# Mutating a minibinder against an AfsR/SARP family regulator

A tryptophan at the end of a helix marks one edge of a largely nonpolar site on this AfsR/SARP family transcriptional regulator from Actinomycetes.

Target sequence: MEEDGRLRITLLDGFEAVRGKVVVAIPGARLRSLTVRLALAGGRPVQQHVLADAIWAGDPPAGRAHALQALVSRLRRVLGSAGSVEQTAGGYRLGIDPADVDALRFERRAAAGRQCLRAGDPLGAAALLGDATALWGAWPGAEPAVS

The starting minibinder, 94 residues long, lay across the site with its first two helices.

Starting sequence: QDILEELREKLFPNIDELRKLLEQAQESLESGGDGVEALLEKLFEKVEEATENFRRVLSEVREFEEEKLEEDDEDDEEEEEEEEEEEEEEEEEE

This is the structural model for those sequences.
Amino acid sequence: MEEDGRLRITLLDGFEAVRGKVVVAIPGARLRSLTVRLALAGGRPVQQHVLADAIWAGDPPAGRAHALQALVSRLRRVLGSAGSVEQTAGGYRLGIDPADVDALRFERRAAAGRQCLRAGDPLGAAALLGDATALWGAWPGAEPAVS
Amino acid sequence: QDILEELREKLFPNIDELRKLLEQAQESLESGGDGVEALLEKLFEKVEEATENFRRVLSEVREFEEEKLEEDDEDDEEEEEEEEEEEEEEEEEE
């Protein structure tokens, strides 16, 4: 673990936001849904309507853009110095590296393993998939192989 | 709507099965690799399914269903007439 103080998001074994080894509390289902959707984008912009659909799928408020702005303002306050939420041309993005989102890291490792299998390297494929499954349940407070 | 519960059910509904199949693949590798490709192919099928569901949750276009069913669902810009609507929803505490 090289960077203490970087925001990390776990999704594989339940939602948690962590900076270093300190939990960042993100209260409320709507705020967590916003955070999860932004984190799954891996730091790429997410359009406003996508975020609003994720947050209010069955019961959108009359002023969705305004309601989303209020949630983003609250998320910024909750994150403080641990992370940033930037407005983009059509939406928002979370200042996070995709490697710091466990689900995205799993996907990357599994994709590499699949490429090894397609290249005729079943030993490498198994090793990479094993590395990917070690992320499950071991991030961010525990070491994958050494606890 | 609880996206966390949706993620668990759609992304990795059966991590224990994945781990069991990986264990079988590792045993086959130790035994000389007989049948390893079939086991690994099954493992990557499960991973591919999880990745596809994951991508649907990540939908930047519309969200929910098909990967490429709707190509142009909105006309581009709705004209950025920013009209400040002062509607405070229940989550606004400031």

All structures and binding effects described here were computed, not measured experimentally. Each candidate was made from, and compared with, the best design so far. Mutations always refer to the binder.

## Leu40Ile, Phe44Tyr and Phe54Ala

Leu40 and Phe44 both touched target Leu117, while Phe54 met target Leu40, Ala103, Leu104 and Glu107. The candidate underperformed in silico. It had no reliable pose, perhaps because alanine removed a large nonpolar surface or tyrosine's hydroxyl fitted poorly.

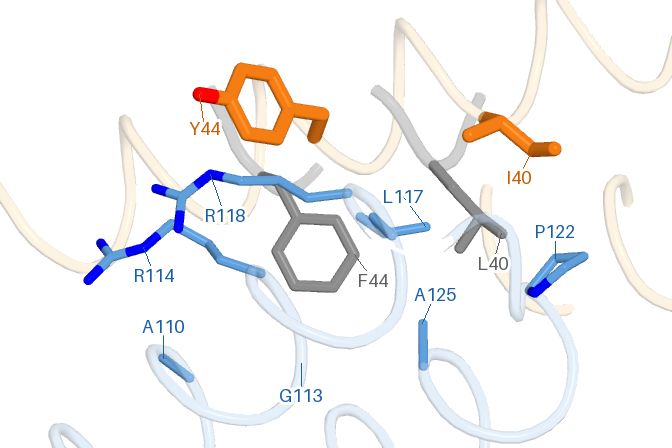
Phe44Tyr and Leu40Ile near target Arg114, Leu117 and Pro122, with old side chains gray, new ones orange and target residues blue. Here and below, any dashes link polar atoms that lie close in one sampled model; some don't hold up in repeat predictions, and the text doesn't count them.

## Phe44Trp, Glu91Asn and Glu92Phe

Phe44 lay against target Gly113, Arg114, Leu117 and Ala125; neither glutamate had a stable contact. These mutations were predicted to impair binding. The binder could not be placed confidently, and tryptophan may have been too bulky.

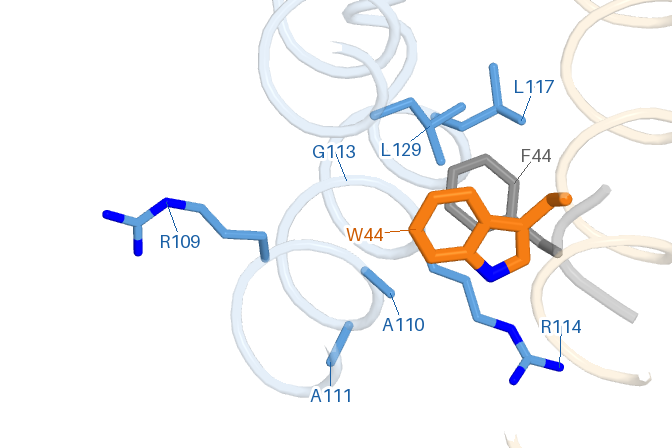
Phe44Trp near target Gly113, Arg114 and Leu117.

## Phe12Arg, Arg19His and Leu40Ile

Phe12 touched target Leu12, Phe106 and Trp136, Arg19 hydrogen-bonded to that tryptophan's backbone, and Leu40 met target Leu117, Pro122 and Ala126. The combination was predicted to be deleterious. No dependable pose emerged, possibly because Arg12 brought charge into nonpolar surroundings.

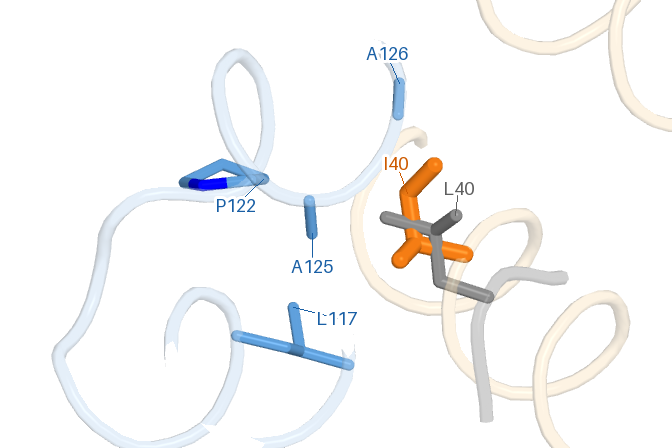
Leu40Ile near target Leu117, Pro122 and Ala126.

## Leu4Glu, Leu40Arg and Glu89Ile

Leu4 rested on target Phe15 and Val36, Leu40 occupied the target's Leu117 patch, and Glu89 lacked a partner. This candidate underperformed in silico, with an uncertain pose. Both leucine replacements introduced charges that would probably be costly to bury.

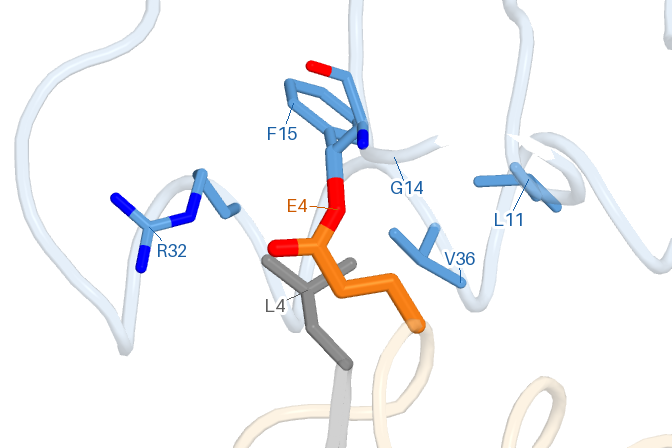
Leu4Glu near target Leu11, Phe15 and Val36.

## Glu41Ala, Ser59Glu and Glu89Met

Glu41 grazed target Leu117, while Ser59 and Glu89 made no lasting contact. The mutations were predicted to impair binding. No convincing pose remained, which such sparse contacts do not explain.

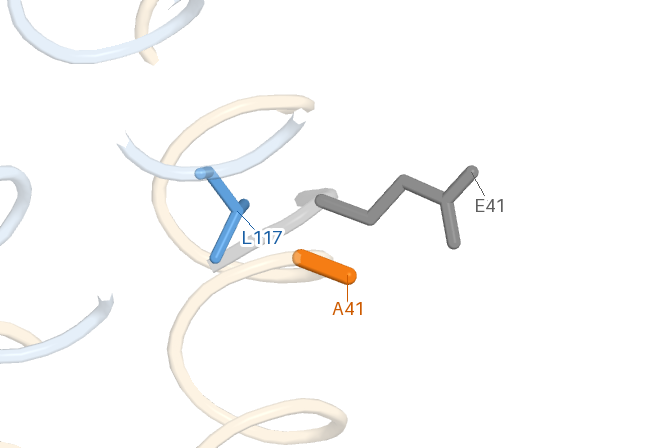
Glu41Ala beside target Leu117.

## Leu29Met, Glu86Lys and Glu89Asp

Of these residues, only Leu29 engaged the target, at Leu123. The changes were predicted to be neutral and were not kept. Met29 also reached target Pro122, but the shifted pose lost contacts at binder Leu4 and Phe54, possibly offsetting the gain.

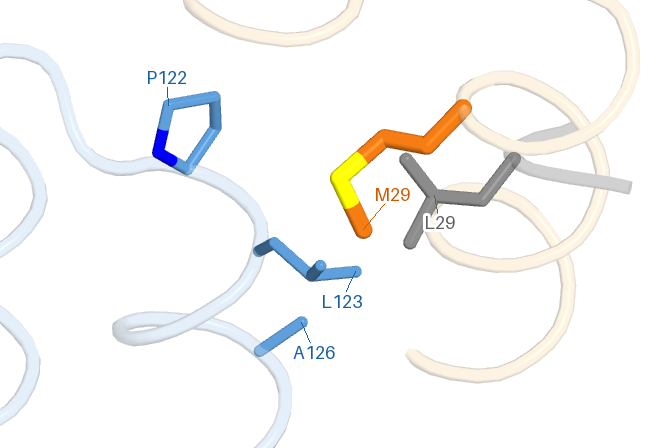
Leu29Met beside target Pro122 and Leu123.

## Leu18Met, Ala50Ile and Ser59Ala

None of the three original residues held a steady contact. The candidate outperformed in silico and became the best design so far. Met18 reached target Phe106 and Thr133, Ile50 reached target Phe106 and Trp136, and Ala59 stayed free. The first two plausibly covered unused nonpolar surface, although binder Phe12 lost target Trp136 as the pose shifted.

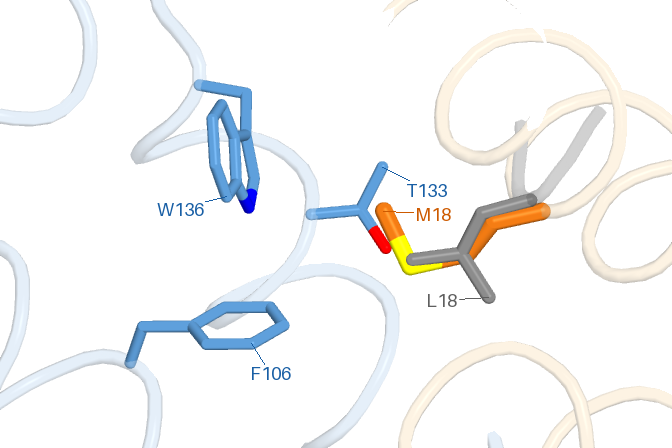
Leu18Met near target Phe106, Thr133 and Trp136.

## Phe12Gln, Glu65Ile and Asp75Gly

Phe12 now only brushed target Trp139, Glu65 was unengaged, and Asp75 hydrogen-bonded to target His49. Replacing them was predicted to be deleterious. None of the new residues held a contact, and binder Ile15 lost target Trp139, so several losses may have added up.

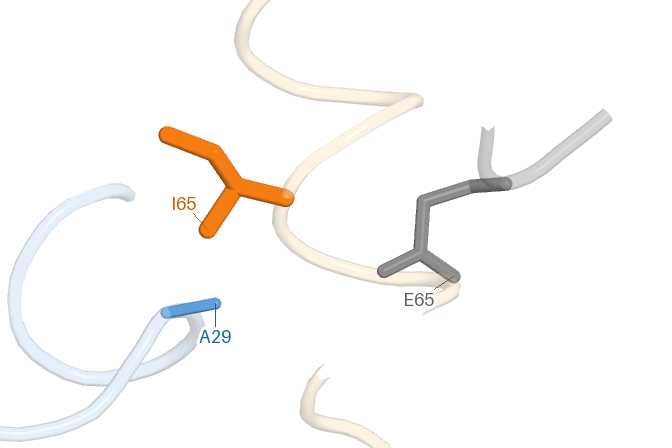
Glu65Ile near target Ala29, with the old binder laid onto the new pose.

## Glu48Trp, Glu82Ile and Glu92Gln

Glu48 formed a salt bridge with target Arg114, Glu82 skimmed target Gln48, and Glu92 had no partner. The candidate underperformed in silico. In a different pose, Trp48 leaned on the arginine but could not pair with its charge, a likely cost.

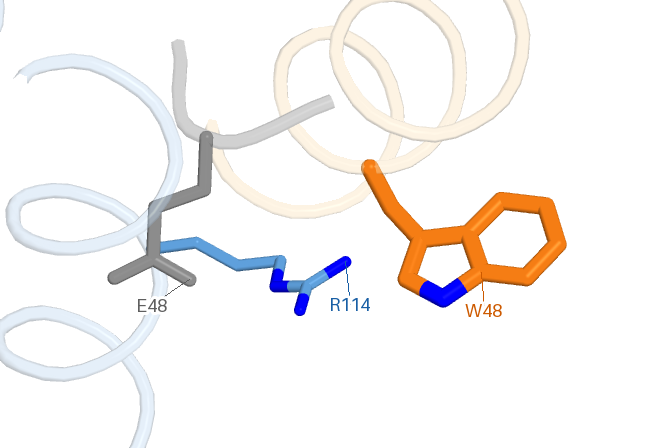
Glu48Trp beside target Arg114, with the old binder laid onto the new pose.

## Phe12Tyr, Leu29Ala and Ile50Gln

Phe12 brushed target Trp139, Leu29 covered target Pro122 and Leu123, and Ile50 met target Phe106 and Trp136. The set was predicted to impair binding. Tyr12 still brushed the tryptophan, but Ala29 barely reached target Leu123, and Gln50 put a polar amide against the aromatic rings. Poorer nonpolar packing was the likely cause.

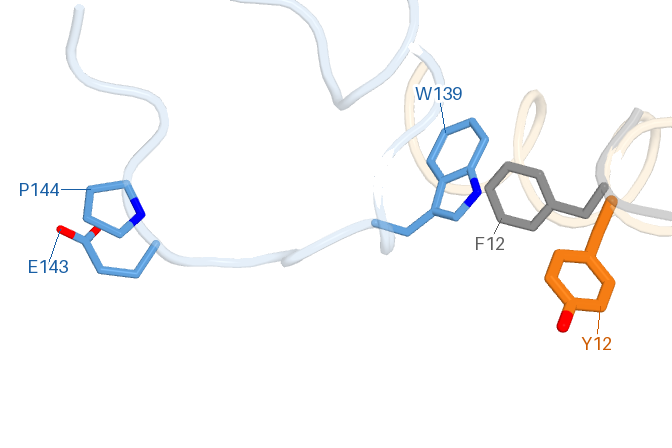
Phe12Tyr near target Trp139, Glu143 and Pro144.

## Arg19His, Leu40Ile and Phe44Ile

Arg19 hydrogen-bonded to the backbone of target Gly137 and touched target Trp139; Leu40 and Phe44 shared target Leu117. The trio was predicted to improve binding greatly and was carried forward.

His19 lay against target Thr133 and Trp139, Ile40 exchanged target Ala126 for Ala125, and Ile44 gained target Ala110 while releasing Leu117. Binder Arg8 also acquired a hydrogen bond to the backbone of target Trp136. The smaller residue at 44 may have let the helices settle better. Arg19His and Leu40Ile had both appeared in an underperforming candidate, so their value probably depended on context.

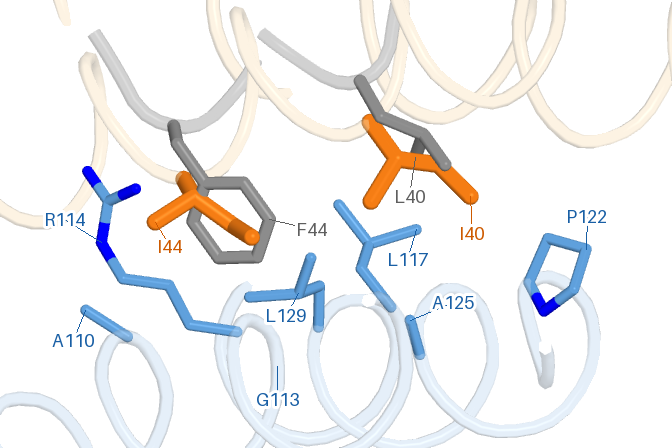
Phe44Ile and Leu40Ile near target Ala110, Gly113, Leu117 and Ala125.

## Ile15Met, Leu22His and Glu81Phe

Ile15 spanned target Trp136 and Trp139, Leu22 touched target Gly130 and Thr133, and Glu81 was free. This candidate underperformed badly in silico. His22 added a hydrogen bond to the backbone of target Ala126, but Met15 lost target Trp139 and binder Arg8 lost target Trp136. These losses apparently outweighed the new bond.

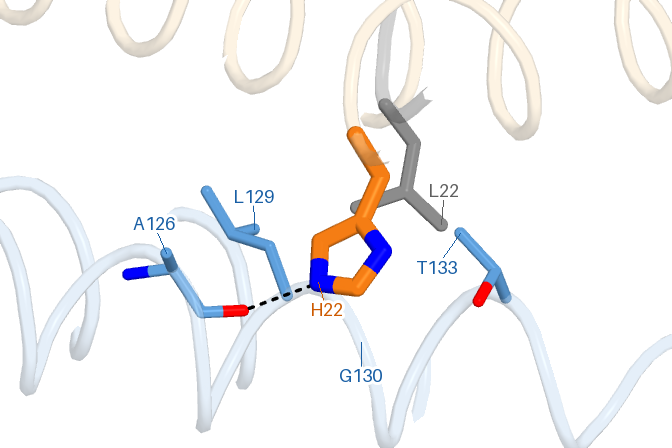
Leu22His near target Ala126, Gly130 and Thr133.

## Met18Gln, Leu29Phe and Arg55Gly

Met18 contacted target Phe106, Thr133 and Trp136, Leu29 met target Pro122 and Leu123, and Arg55 paired with target Glu107. The mutations were predicted to be strongly deleterious, leaving no credible pose. Added polarity at 18, bulk at 29 or a helix-weakening glycine replacing the salt bridge could each have contributed.

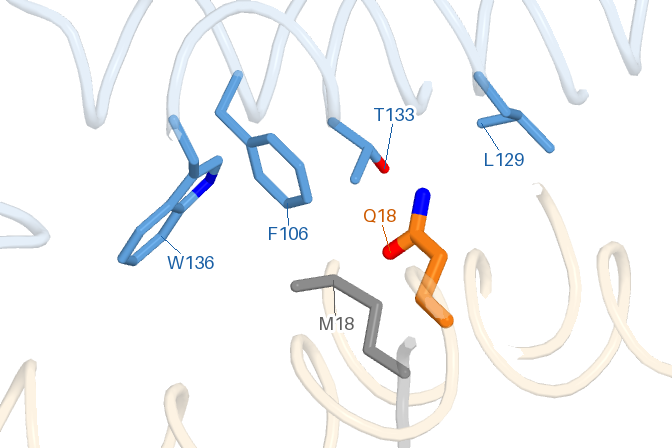
Met18Gln near target Phe106, Thr133 and Trp136.

## Glu63Gln, Glu74Asp and Glu90Ser

Only Glu90 touched the target, faintly, at Gly28. The predicted effect was neutral, and the mutations were dropped. None of the replacements made a steady contact, suggesting these positions mattered little.

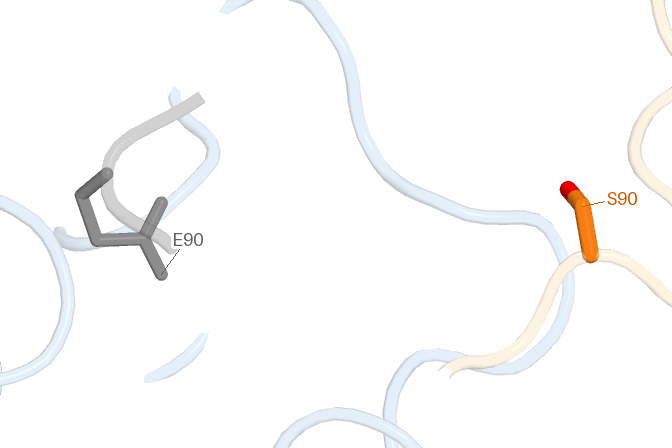
Glu90Ser, with the old binder laid onto the new pose and no target residue close enough to draw.

## Ile40Thr, Leu58Val and Arg62Lys

Ile40 touched target Leu117, Pro122 and Ala125, Leu58 met target Val36, Arg37 and Leu40, and Arg62 grazed target Ala57. Binding was predicted to be severely impaired. Val58 retained target Arg37 and Leu40, and Lys62 reached target Asp53 and Ala54. However, Thr40 and binder Leu29 both lost target Pro122, and binder Arg8 lost hydrogen bonds. Threonine was probably too small and polar for this patch.

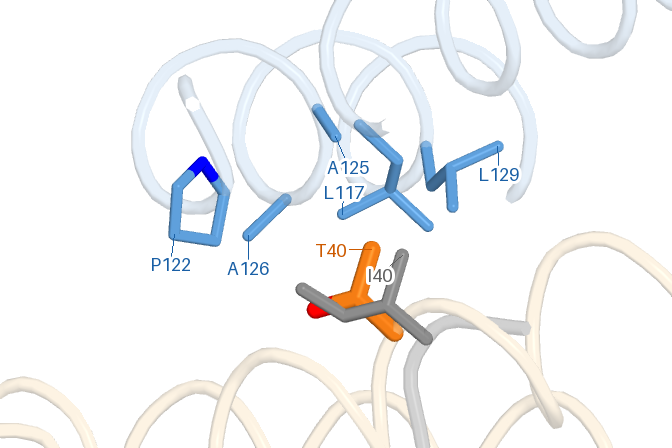
Ile40Thr near target Leu117, Pro122 and Ala125.

## Ile40Asn, Glu48Pro and Glu74Gln

Ile40 filled the same nonpolar patch, Glu48 paired with target Arg114, and Glu74 had no partner. In silico, the candidate underperformed by a wide margin and lacked a reliable pose. Asparagine likely suited the patch poorly, while proline removed the charge pair and could have disrupted the second helix.

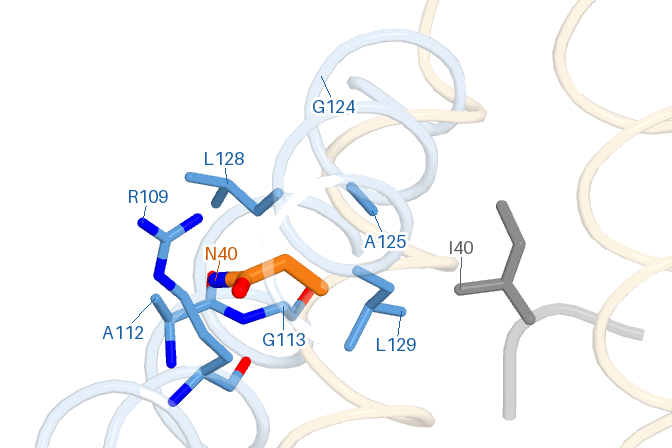
Ile40Asn near target Gly113, Ala125 and Leu129, with the variant laid onto the earlier design's pose.

## Leu43Pro, Phe54Tyr and Glu65Val

Leu43 rested on target Leu129, Phe54 met target Leu12, Ala103 and Phe106, and Glu65 was unengaged. These mutations were predicted to be highly deleterious. The pose became uncertain, perhaps because proline distorted the helix or tyrosine buried an unpaired hydroxyl.

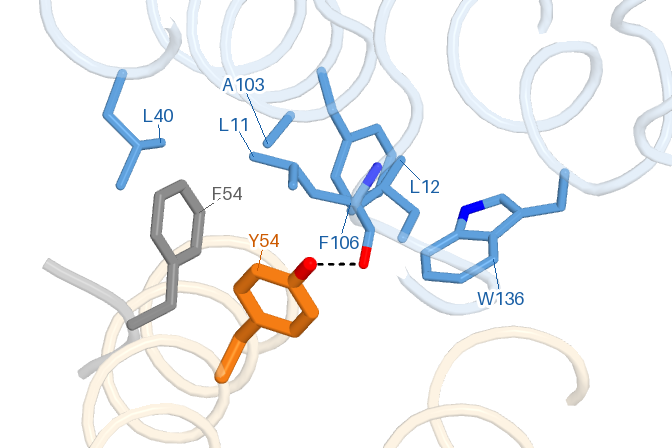
Phe54Tyr near target Leu12, Ala103 and Phe106.

## Phe12Tyr, Thr51Ser and Leu58Val

Phe12 touched target Trp139, Thr51 met target Glu107, and Leu58 contacted target Val36, Arg37 and Leu40. The combination was predicted to be beneficial and was kept. Tyr12 and Ser51 retained those partners, while Val58 lost target Val36 but preserved a backbone hydrogen bond to target Arg37. The contacts do not explain the gain. Phe12Tyr and Leu58Val had each underperformed in other combinations, so no single mutation can be credited.

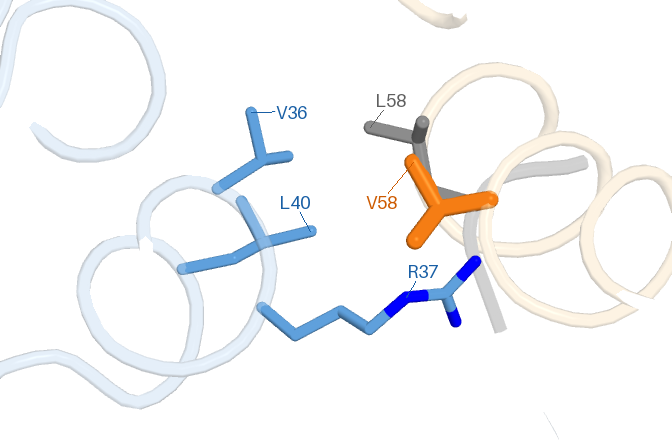
Leu58Val near target Val36, Arg37 and Leu40.

## The resulting design

That last candidate was the best overall, with a confidently modelled interface, and it far outperformed the starting binder in silico. It carried Phe12Tyr, Leu18Met, Arg19His, Leu40Ile, Phe44Ile, Ala50Ile, Thr51Ser, Leu58Val and Ser59Ala.

Final sequence: QDILEELREKLYPNIDEMHKLLEQAQESLESGGDGVEALIEKLIEKVEEISENFRRVVAEVREFEEEKLEEDDEDDEEEEEEEEEEEEEEEEEE

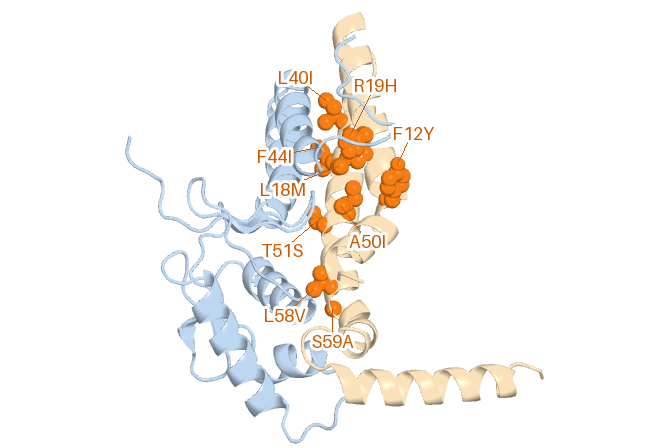
The final complex, with the target pale blue, the binder pale orange and side chains that differ from the start as orange spheres.

## What the target wants from a binder

The predictions favor continuous nonpolar packing from two intact helices. Binder Ile15, Met18 and Ile50 cover the surface around target Phe106 and Trp136, with rings at binder positions 12 and 19 against target Trp139. Medium-sized aliphatic residues suit binder positions 29, 40, 43 and 44, facing target Gly113, Leu117, Pro122, Leu123 and Leu129. Binder Leu4, Phe54 and Val58 cover the region around target Leu11, Phe15 and Leu40. Charge is favored where it has a partner: binder Glu48 with target Arg114, and binder Arg55 with target Glu107.

The predictions disfavor polar or charged residues at binder positions 4, 18, 40 and 50, larger rings at 44, and proline or glycine within the second helix. Changes to the acidic tail showed no evident benefit. Because mutations always came in groups, each preference remains an inference.